# Shaping a minibinder for XisI

How can a small protein grip a surface that mixes opposite charges with aromatic rings and polar loops? Burying a polar group strips away its water, so the binder must offer a suitable partner in return. That is the problem posed by this site on XisI from Phaeodactylibacter, approached here with a 72-residue minibinder.

Target sequence: MDKIARYSHYITTLLNRYAQEPVANQEGVGYQVVYDLKSHHYLLLRLGWTEDAYIHYCTIHLDIIDEKIWLQQNNSDLLIADELVGMGVDRNDIIMGTDPAYIRNPSDFAAA

Starting binder: PKKKKRLTPEEKRELLRILMAEIGDKPLDLGEFVQIYVKHFPEMDPAYALLEFKDMKPLYREERERRRAARQ

Structure prediction before any mutation:
């Protein structure tokens, strides 16, 4: 399995697992995954009706760009980058897209 | 008078207890955090909820791991 195919597999495995987590206090709200497997965009969305309002937002967004995984959004407490490394992703292939370039430079992960 | 912007350390400990009681062992999500935060701390300016979420993430993660270890 080539590198991009391995990384895609790790990403979808991770996000599919989190999509199965129940939402404790919002019965009408759940998680949904949306994948573009050709352009390599991987989203975990949270959406549905609360008692008072419709919600729809992105909890996690990962891209594969030039054989690197970009963490474009993480609105959770999960250590997504560390989990990917634990699955087999090279630490140098992970970009923290939520950080500006000057912050990323001293990180444990690759700068963009 | 303006709403309060940031939680004190004691208030963060109380929020952590509330999060653990209402969410338990599950991942902490921003939307669920904001709902709990504004419900229990109505005197706080909700514009700062994202900053409080960022502060609370490591505290929540650490407490979740502590409770999991205690159950073993």
């Amino acid at each position: 399995m080539d590198k991009i195919a391995r990384y895609s597999h790790y990403i979808t495995t991770l996000l599919n697992r989190y999509a199965q987590e129940p939402v404790a206090n919002q019965e009408g709200v759940g998680y949904q995954v949306v994948y573009d497997l050709k352009s390599h965009h991987y989203l975990l969305l949270r959406l549905g009706w609360t008692e008072d309002a419709y919600i729809h937002y992105c909890t996690i967004h990962l891209d594969i760009i030039d054989e690197k995984i970009w963490l474009q959004q993480n609105n959770s407490d999960l250590l997504i980058a560390d989990e990917l490394v634990g699955m087999g992703v090279d630490r140098n292939d992970i970009i923290m897209g939520t950080d500006p370039a000057y912050i990323r430079n001293p990180s444990d992960f690759a700068a963009a | 008078p303006k709403k309060k912007k940031r939680l004190t350390p004691e208030e963060k400990r109380e929020l952590l207890r509330i999060l653990m009681a209402e969410i338990g062992d599950k991942p902490l999500d921003l939307g669920e955090f904001v709902q709990i935060y504004v419900k229990h701390f109505p005197e706080m300016d909700p514009a700062y909820a994202l900053l409080e979420f960022k502060d609370m993430k490591p505290l929540y993660r650490e407490e979740r791991e502590r409770r999991r270890a205690a159950r073993q």

All structures and binding effects here are computed rather than measured, and they may be mistaken. Each variant makes replacements in the best design so far and is compared with it.

## 1. K26→Q

Problem: Binder loop residue K26 rests against target P22. What does K26→Q, which removes its charge, do?

Solution: It is predicted to be harmless, but is not kept. The glutamine only grazes target P22 and A24, and binder P27 loses target E21. These contacts seem to contribute little here.

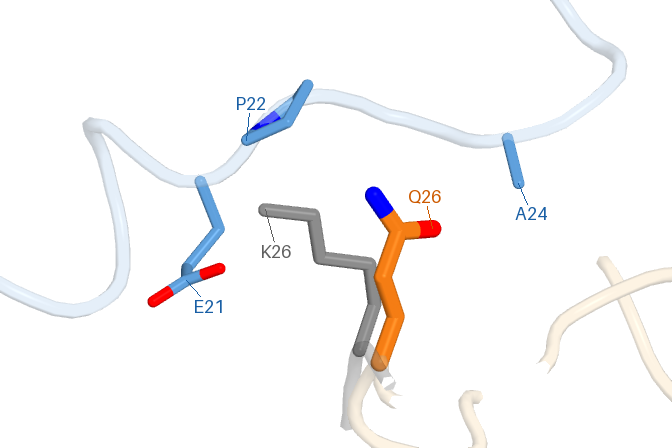
K26→Q beside target E21, P22 and A24, with the old side chain gray, the new one orange and target residues blue. In every panel, a dashed line is a polar contact in that particular model; the discussion ignores those that don't recur across predictions.

## 2. E22→K + L28→F

Problem: Binder E22, in helix 1, makes a backbone hydrogen bond to target N25. Loop residue L28 lies against target D77 and bonds to it through the backbone. How does E22→K + L28→F fare?

Solution: The predicted loss is large, and no reliable pose emerges. A bulky ring might disturb the backbone pairing, but the charge reversal could also be responsible.

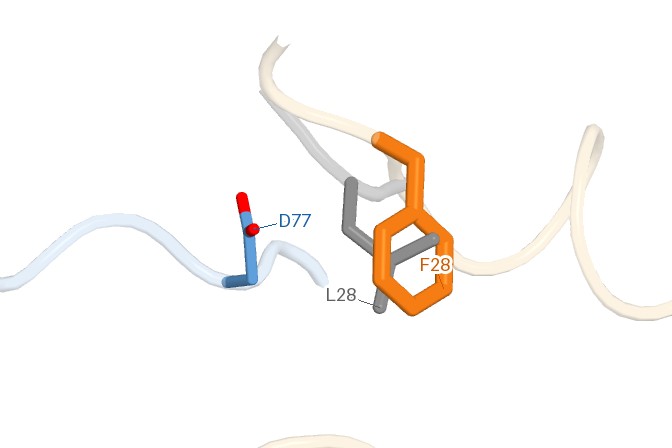
L28→F with target D77.

## 3. Q35→S

Problem: In binder helix 2, Q35 touches and hydrogen-bonds to target Q26. What follows from shortening it with Q35→S?

Solution: Predicted binding is about the same, and Q35 stays. Serine hardly reaches target Q26, suggesting that this hydrogen bond is dispensable.

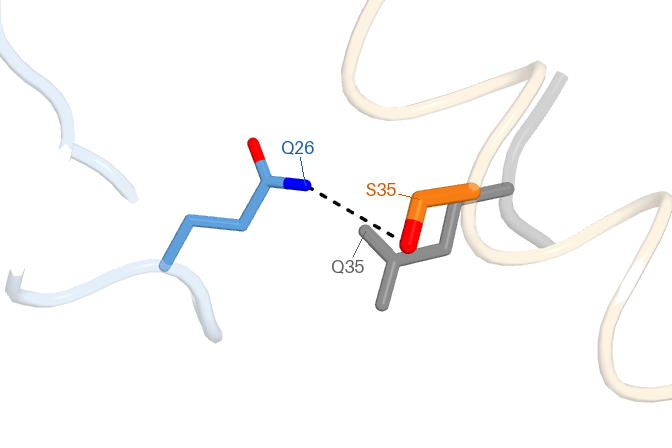
Q35→S with target Q26.

## 4. G31→D

Problem: Binder G31, in helix 2, offers a backbone hydrogen bond to target Y57. What happens when G31→D adds an acid?

Solution: The replacement is predicted to be neutral and is set aside. Aspartate forms a salt bridge with target R46 and meets target Y57, while binder D29 loses its hold on that tyrosine. The exchange may simply cancel out.

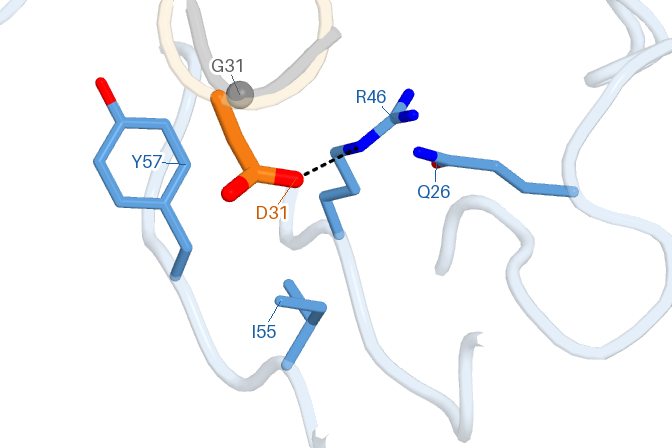
G31→D among target Q26, R46, I55 and Y57.

## 5. Q35→M + R61→L

Problem: Binder Q35 bonds to target Q26. R61, in helix 3, bonds to the backbone of target D77 and leans on target L79. What does the hydrophobic pair Q35→M + R61→L do?

Solution: It is predicted to be very harmful, leaving the binder's placement uncertain. Leucine cannot supply arginine's hydrogen bond, which makes it a plausible cause, although methionine is not tested alone.

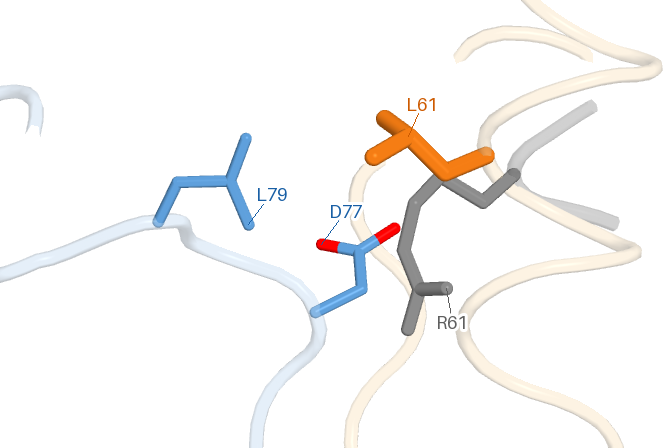
R61→L with target D77 and L79.

## 6. M20→F + G31→Q

Problem: Binder M20, in helix 1, has no lasting target contact, and G31 bonds to target Y57 through its backbone. What comes of M20→F + G31→Q?

Solution: The pair brings a predicted gain and is carried forward. Q31 hydrogen-bonds to target R46 and fits against R46, I55 and Y57. Binder I23, L30 and R61 gain contacts, while D29 loses target Y57. Glutamine's reach may suit this strand surface, but F20 could contribute within the binder despite making no steady target contact.

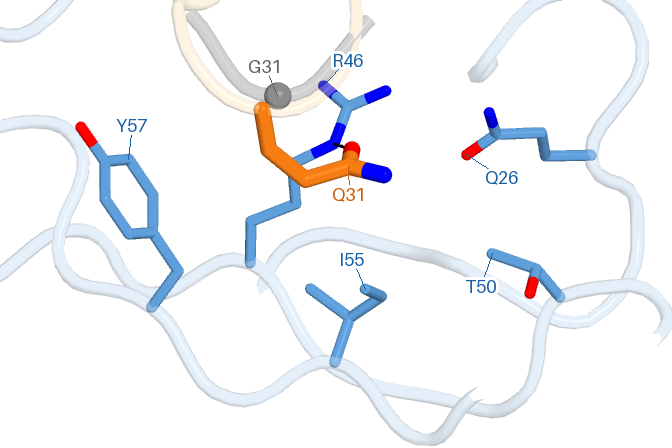
G31→Q among target Q26, R46, T50, I55 and Y57.

## 7. F53→W

Problem: Binder F53, in helix 3, sits on target N75 and S76. How does the larger ring of F53→W fare?

Solution: Tryptophan is predicted to be helpful and joins the best design so far. It covers target S76 and D77, perhaps fitting that loop better. Binder D29 and Q31 also bond to target Y57, and Q31 to target Q26, although binder L30 slips off the tyrosine.

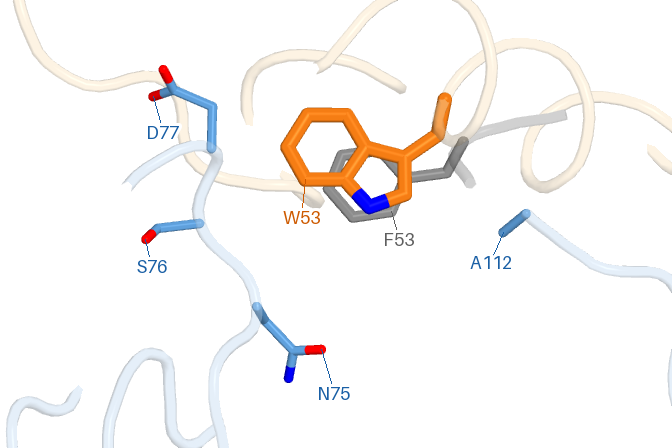
F53→W with target N75, S76, D77 and A112.

## 8. Q31→W + W53→I + K54→M

Problem: Binder Q31 engages target Q26, R46, I55 and Y57. W53 covers target S76 and D77, while neighboring K54 has no steady partner. What is the effect of Q31→W + W53→I + K54→M?

Solution: A large loss is predicted, with no dependable pose. Crowding at position 31 and reduced coverage at 53 are both possible, but the effects cannot be separated.

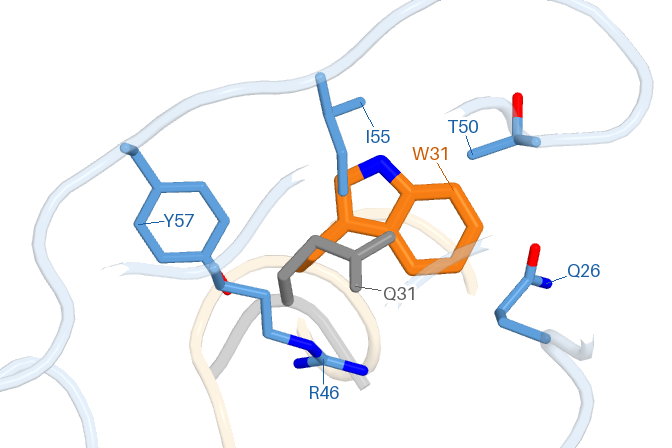
Q31→W among target Q26, R46, T50, I55 and Y57.

## 9. A21→E

Problem: Binder A21, in helix 1, makes no regular target contact. Does A21→E matter?

Solution: It is predicted to be harmless and is not retained. The glutamate finds no partner either, which may explain the indifference, though binder Q35 now touches target Q26.

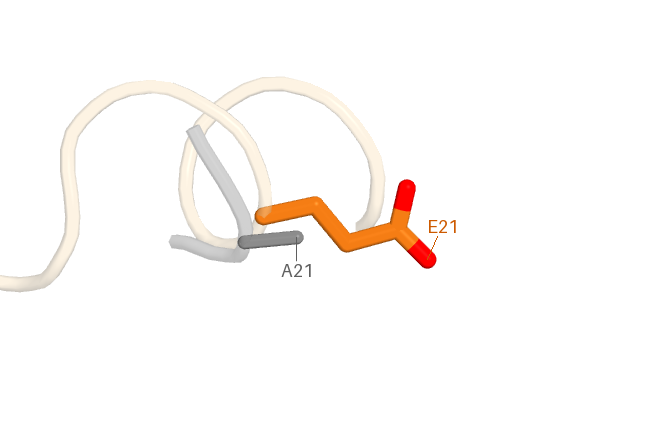
A21→E, with no target residue close enough to draw.

## 10. L30→Y

Problem: Binder L30, in helix 2, rests on target N75 and pairs with its backbone. What does L30→Y do?

Solution: Tyrosine is predicted to be harmful. The backbone bond survives, but the packing goes, and binder Q31 loses interactions with target Q26, R46 and Y57. In this pose the ring may unsettle its neighbor.

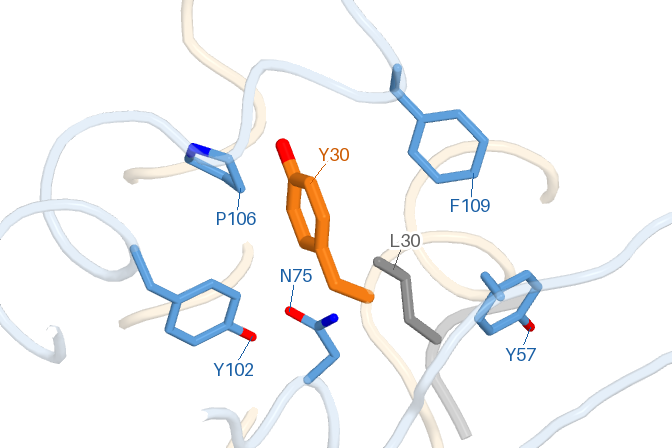
L30→Y with target Y57, N75, Y102, P106 and F109.

## 11. K26→Y + P27→L + D29→E

Problem: In the binder loop, K26 touches target E21 and P22, and P27 touches target Y18, E21 and L78. D29 forms a salt bridge with target R46 and bonds to Y57 and T59. How does K26→Y + P27→L + D29→E fare?

Solution: The result is a predicted loss, with a shifted pose. Binder Y26 lies along target P22, V23 and A24, L27 misses target Y18, and E29 keeps the acid's partners while adding target Y31. However, binder E22 and Q31 lose hydrogen bonds. New contacts apparently fail to repay the rearrangement.

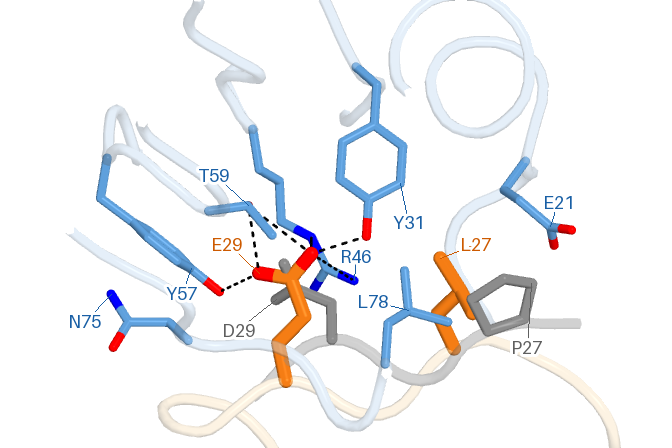
D29→E + P27→L with target E21, Y31, R46, Y57, T59 and L78.

## 12. E22→I + E32→A

Problem: Binder E22 bonds to target N25, and E32, in helix 2, lies against target R46. What follows from E22→I + E32→A?

Solution: Removing both acids is predicted to be harmful. I22 merely touches target N25, and A32 scarcely reaches target Q26 and R46. Binder D29 and Q31 also lose bonds to target Y57. Weaker support around target R46 is one possible reason.

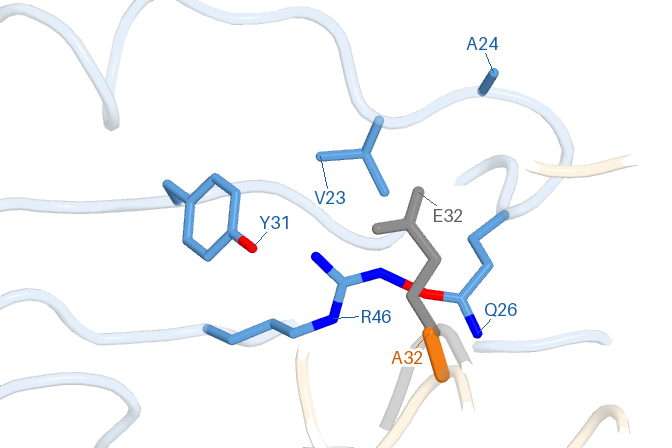
E32→A with target V23, A24, Q26, Y31 and R46.

## 13. A21→E + K54→E

Problem: Neither binder A21 nor K54 holds a steady target contact. What does A21→E + K54→E do?

Solution: The pair is predicted to be helpful, and both are kept. Neither glutamate gains a steady partner, so contacts do not explain the result. Since A21→E alone was neutral, K54→E or the combination seems responsible.

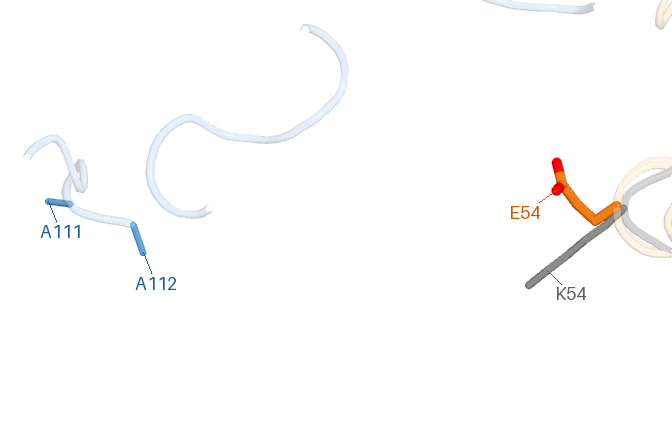
K54→E with target A111 and A112.

## 14. L30→Y

Problem: Binder L30 still touches target N75 and pairs with its backbone. How does L30→Y fare with the added glutamates?

Solution: Again there is a predicted loss. Tyrosine keeps the backbone bond but gives up the packing, suggesting a poorer fit even though binder W53 gains contact with target D77.

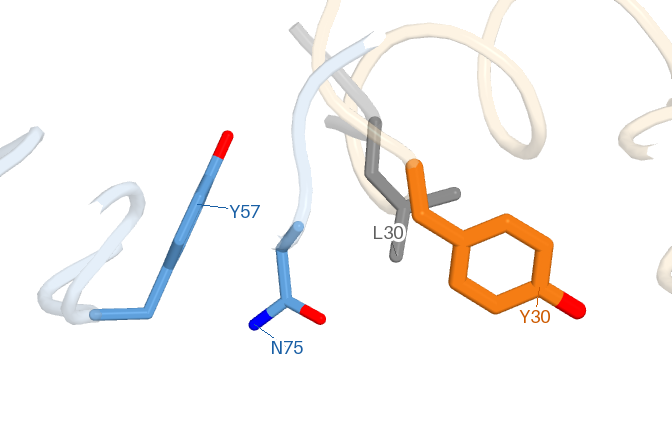
L30→Y with target Y57 and N75.

## 15. Q35→N + K57→E + Y60→F

Problem: Binder Q35 bonds to target Q26, while K57 and Y60, in helix 3, press against target D77. What comes of Q35→N + K57→E + Y60→F?

Solution: The combination is predicted to be very harmful. N35 has no steady partner, F60 barely meets target D77, and E57 stays against it. Repulsion between those two acids is a likely contributor, though it is not isolated.

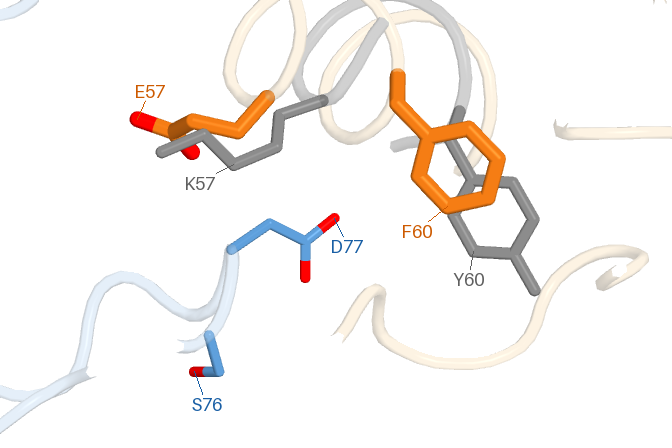
K57→E + Y60→F with target S76 and D77.

## 16. E22→S + D29→M + K57→R

Problem: Binder E22 bonds to target N25, D29 engages target R46, Y57 and T59, and K57 touches target D77. What is the effect of E22→S + D29→M + K57→R?

Solution: A large predicted loss follows. S22 keeps a backbone bond to target N25, and R57 adds bonds to the backbone of target N74 and S76. M29 touches target Y31, T59 and S76 without the acid's polar links, and binder Q31 loses its bond to target R46. Leaving that polar patch unsatisfied may outweigh the additions.

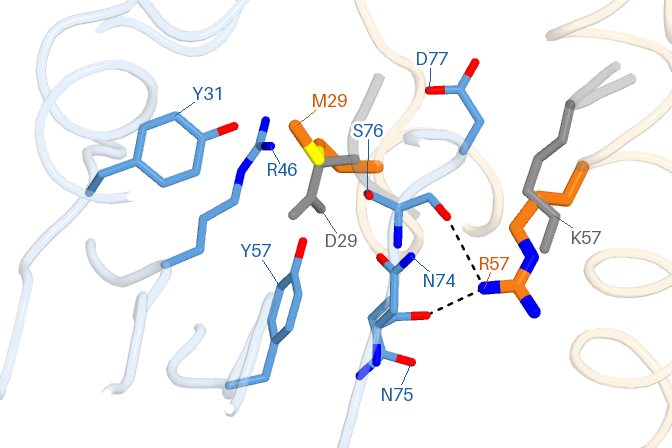
D29→M + K57→R with target Y31, R46, Y57, N74, N75, S76 and D77.

## 17. K26→Q + L30→Y + V38→R

Problem: Binder K26 touches target P22 and forms a salt bridge with target E21. L30 holds target N75, while V38, in helix 2, has no steady partner. How does K26→Q + L30→Y + V38→R fare?

Solution: Together they give a predicted gain and are carried forward. The pose shifts, with binder Q26 bonding to target R46 and touching V23 and Y31. Binder Y30 both packs and pairs with target N75, and R38 has no steady partner. Binder P27 gains a backbone bond to target Y31, while D29 gives up its salt bridge.

Separately, in earlier designs, K26→Q was neutral and L30→Y harmful. The new pose may accommodate them, but no single replacement can take the credit.

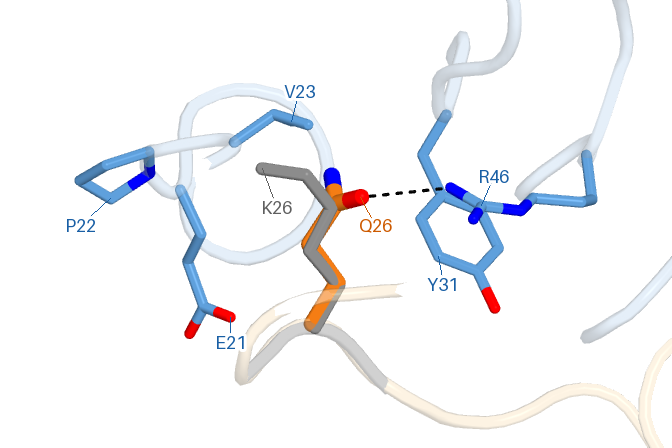
K26→Q with target E21, P22, V23, Y31 and R46, the old binder laid onto the new pose.

## 18. E22→I + R64→K

Problem: Binder E22 now makes a backbone bond to target Q26, and R64, in helix 3, forms a salt bridge with target D77. What does E22→I + R64→K do?

Solution: The pair is predicted to be harmless and is not kept. I22 rests on target Q26, binder Q26 loses target V23, and K64 preserves the salt bridge. Either positive side chain seems adequate there.

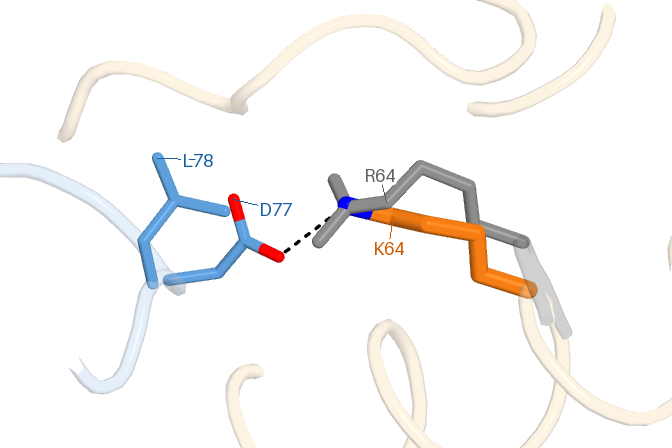
R64→K with target D77 and L78.

## What the predictions favor

The overall best is variant 17, which carries M20→F + A21→E + K26→Q + L30→Y + G31→Q + V38→R + F53→W + K54→E. Its predicted binding is far better than the start's, and its interface is modelled with confidence.

Final binder: PKKKKRLTPEEKRELLRILFEEIGDQPLDYQEFVQIYRKHFPEMDPAYALLEWEDMKPLYREERERRRAARQ

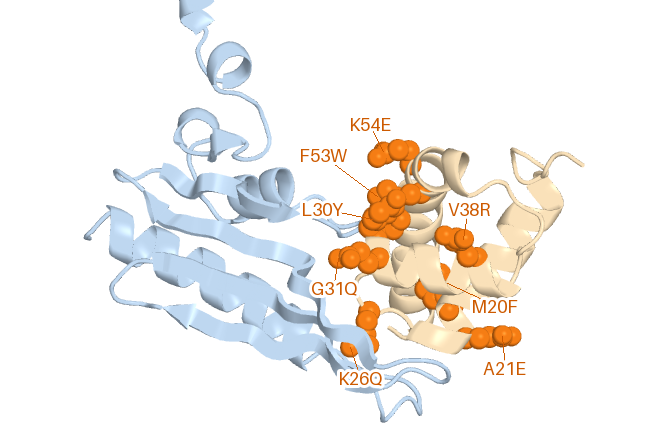
The final complex, with the target pale blue, the binder pale orange and side chains that differ from the start as orange spheres.

The predictions favor a binder that surrounds the target loop from N75 to L79. Binder L28 and Y30 pair with its backbone, W53 supplies a broad ring, and Y60 and the positive K57, R61 and R64 gather around target D77. Lysine appears to serve at position 64 too.

Across the target strands, they favor polar side chains that also pack. Binder Q26 and E32 meet target R46, D29 bonds to target T59, and Q31 lies on target Y57, with P27 against target Y18, Y31 and L78. At the edges, binder K39 pairs with target E51 and D52, and R68 with target E21, though neither is tested.

Avoid an acid facing target D77, hydrophobic substitutes for binder D29 or R61, and bulky rings at binder positions 28 and 31, remembering that each warning comes from combined replacements. Tyrosine at binder position 30 is favored only alongside Q26 and R38, in the shifted pose.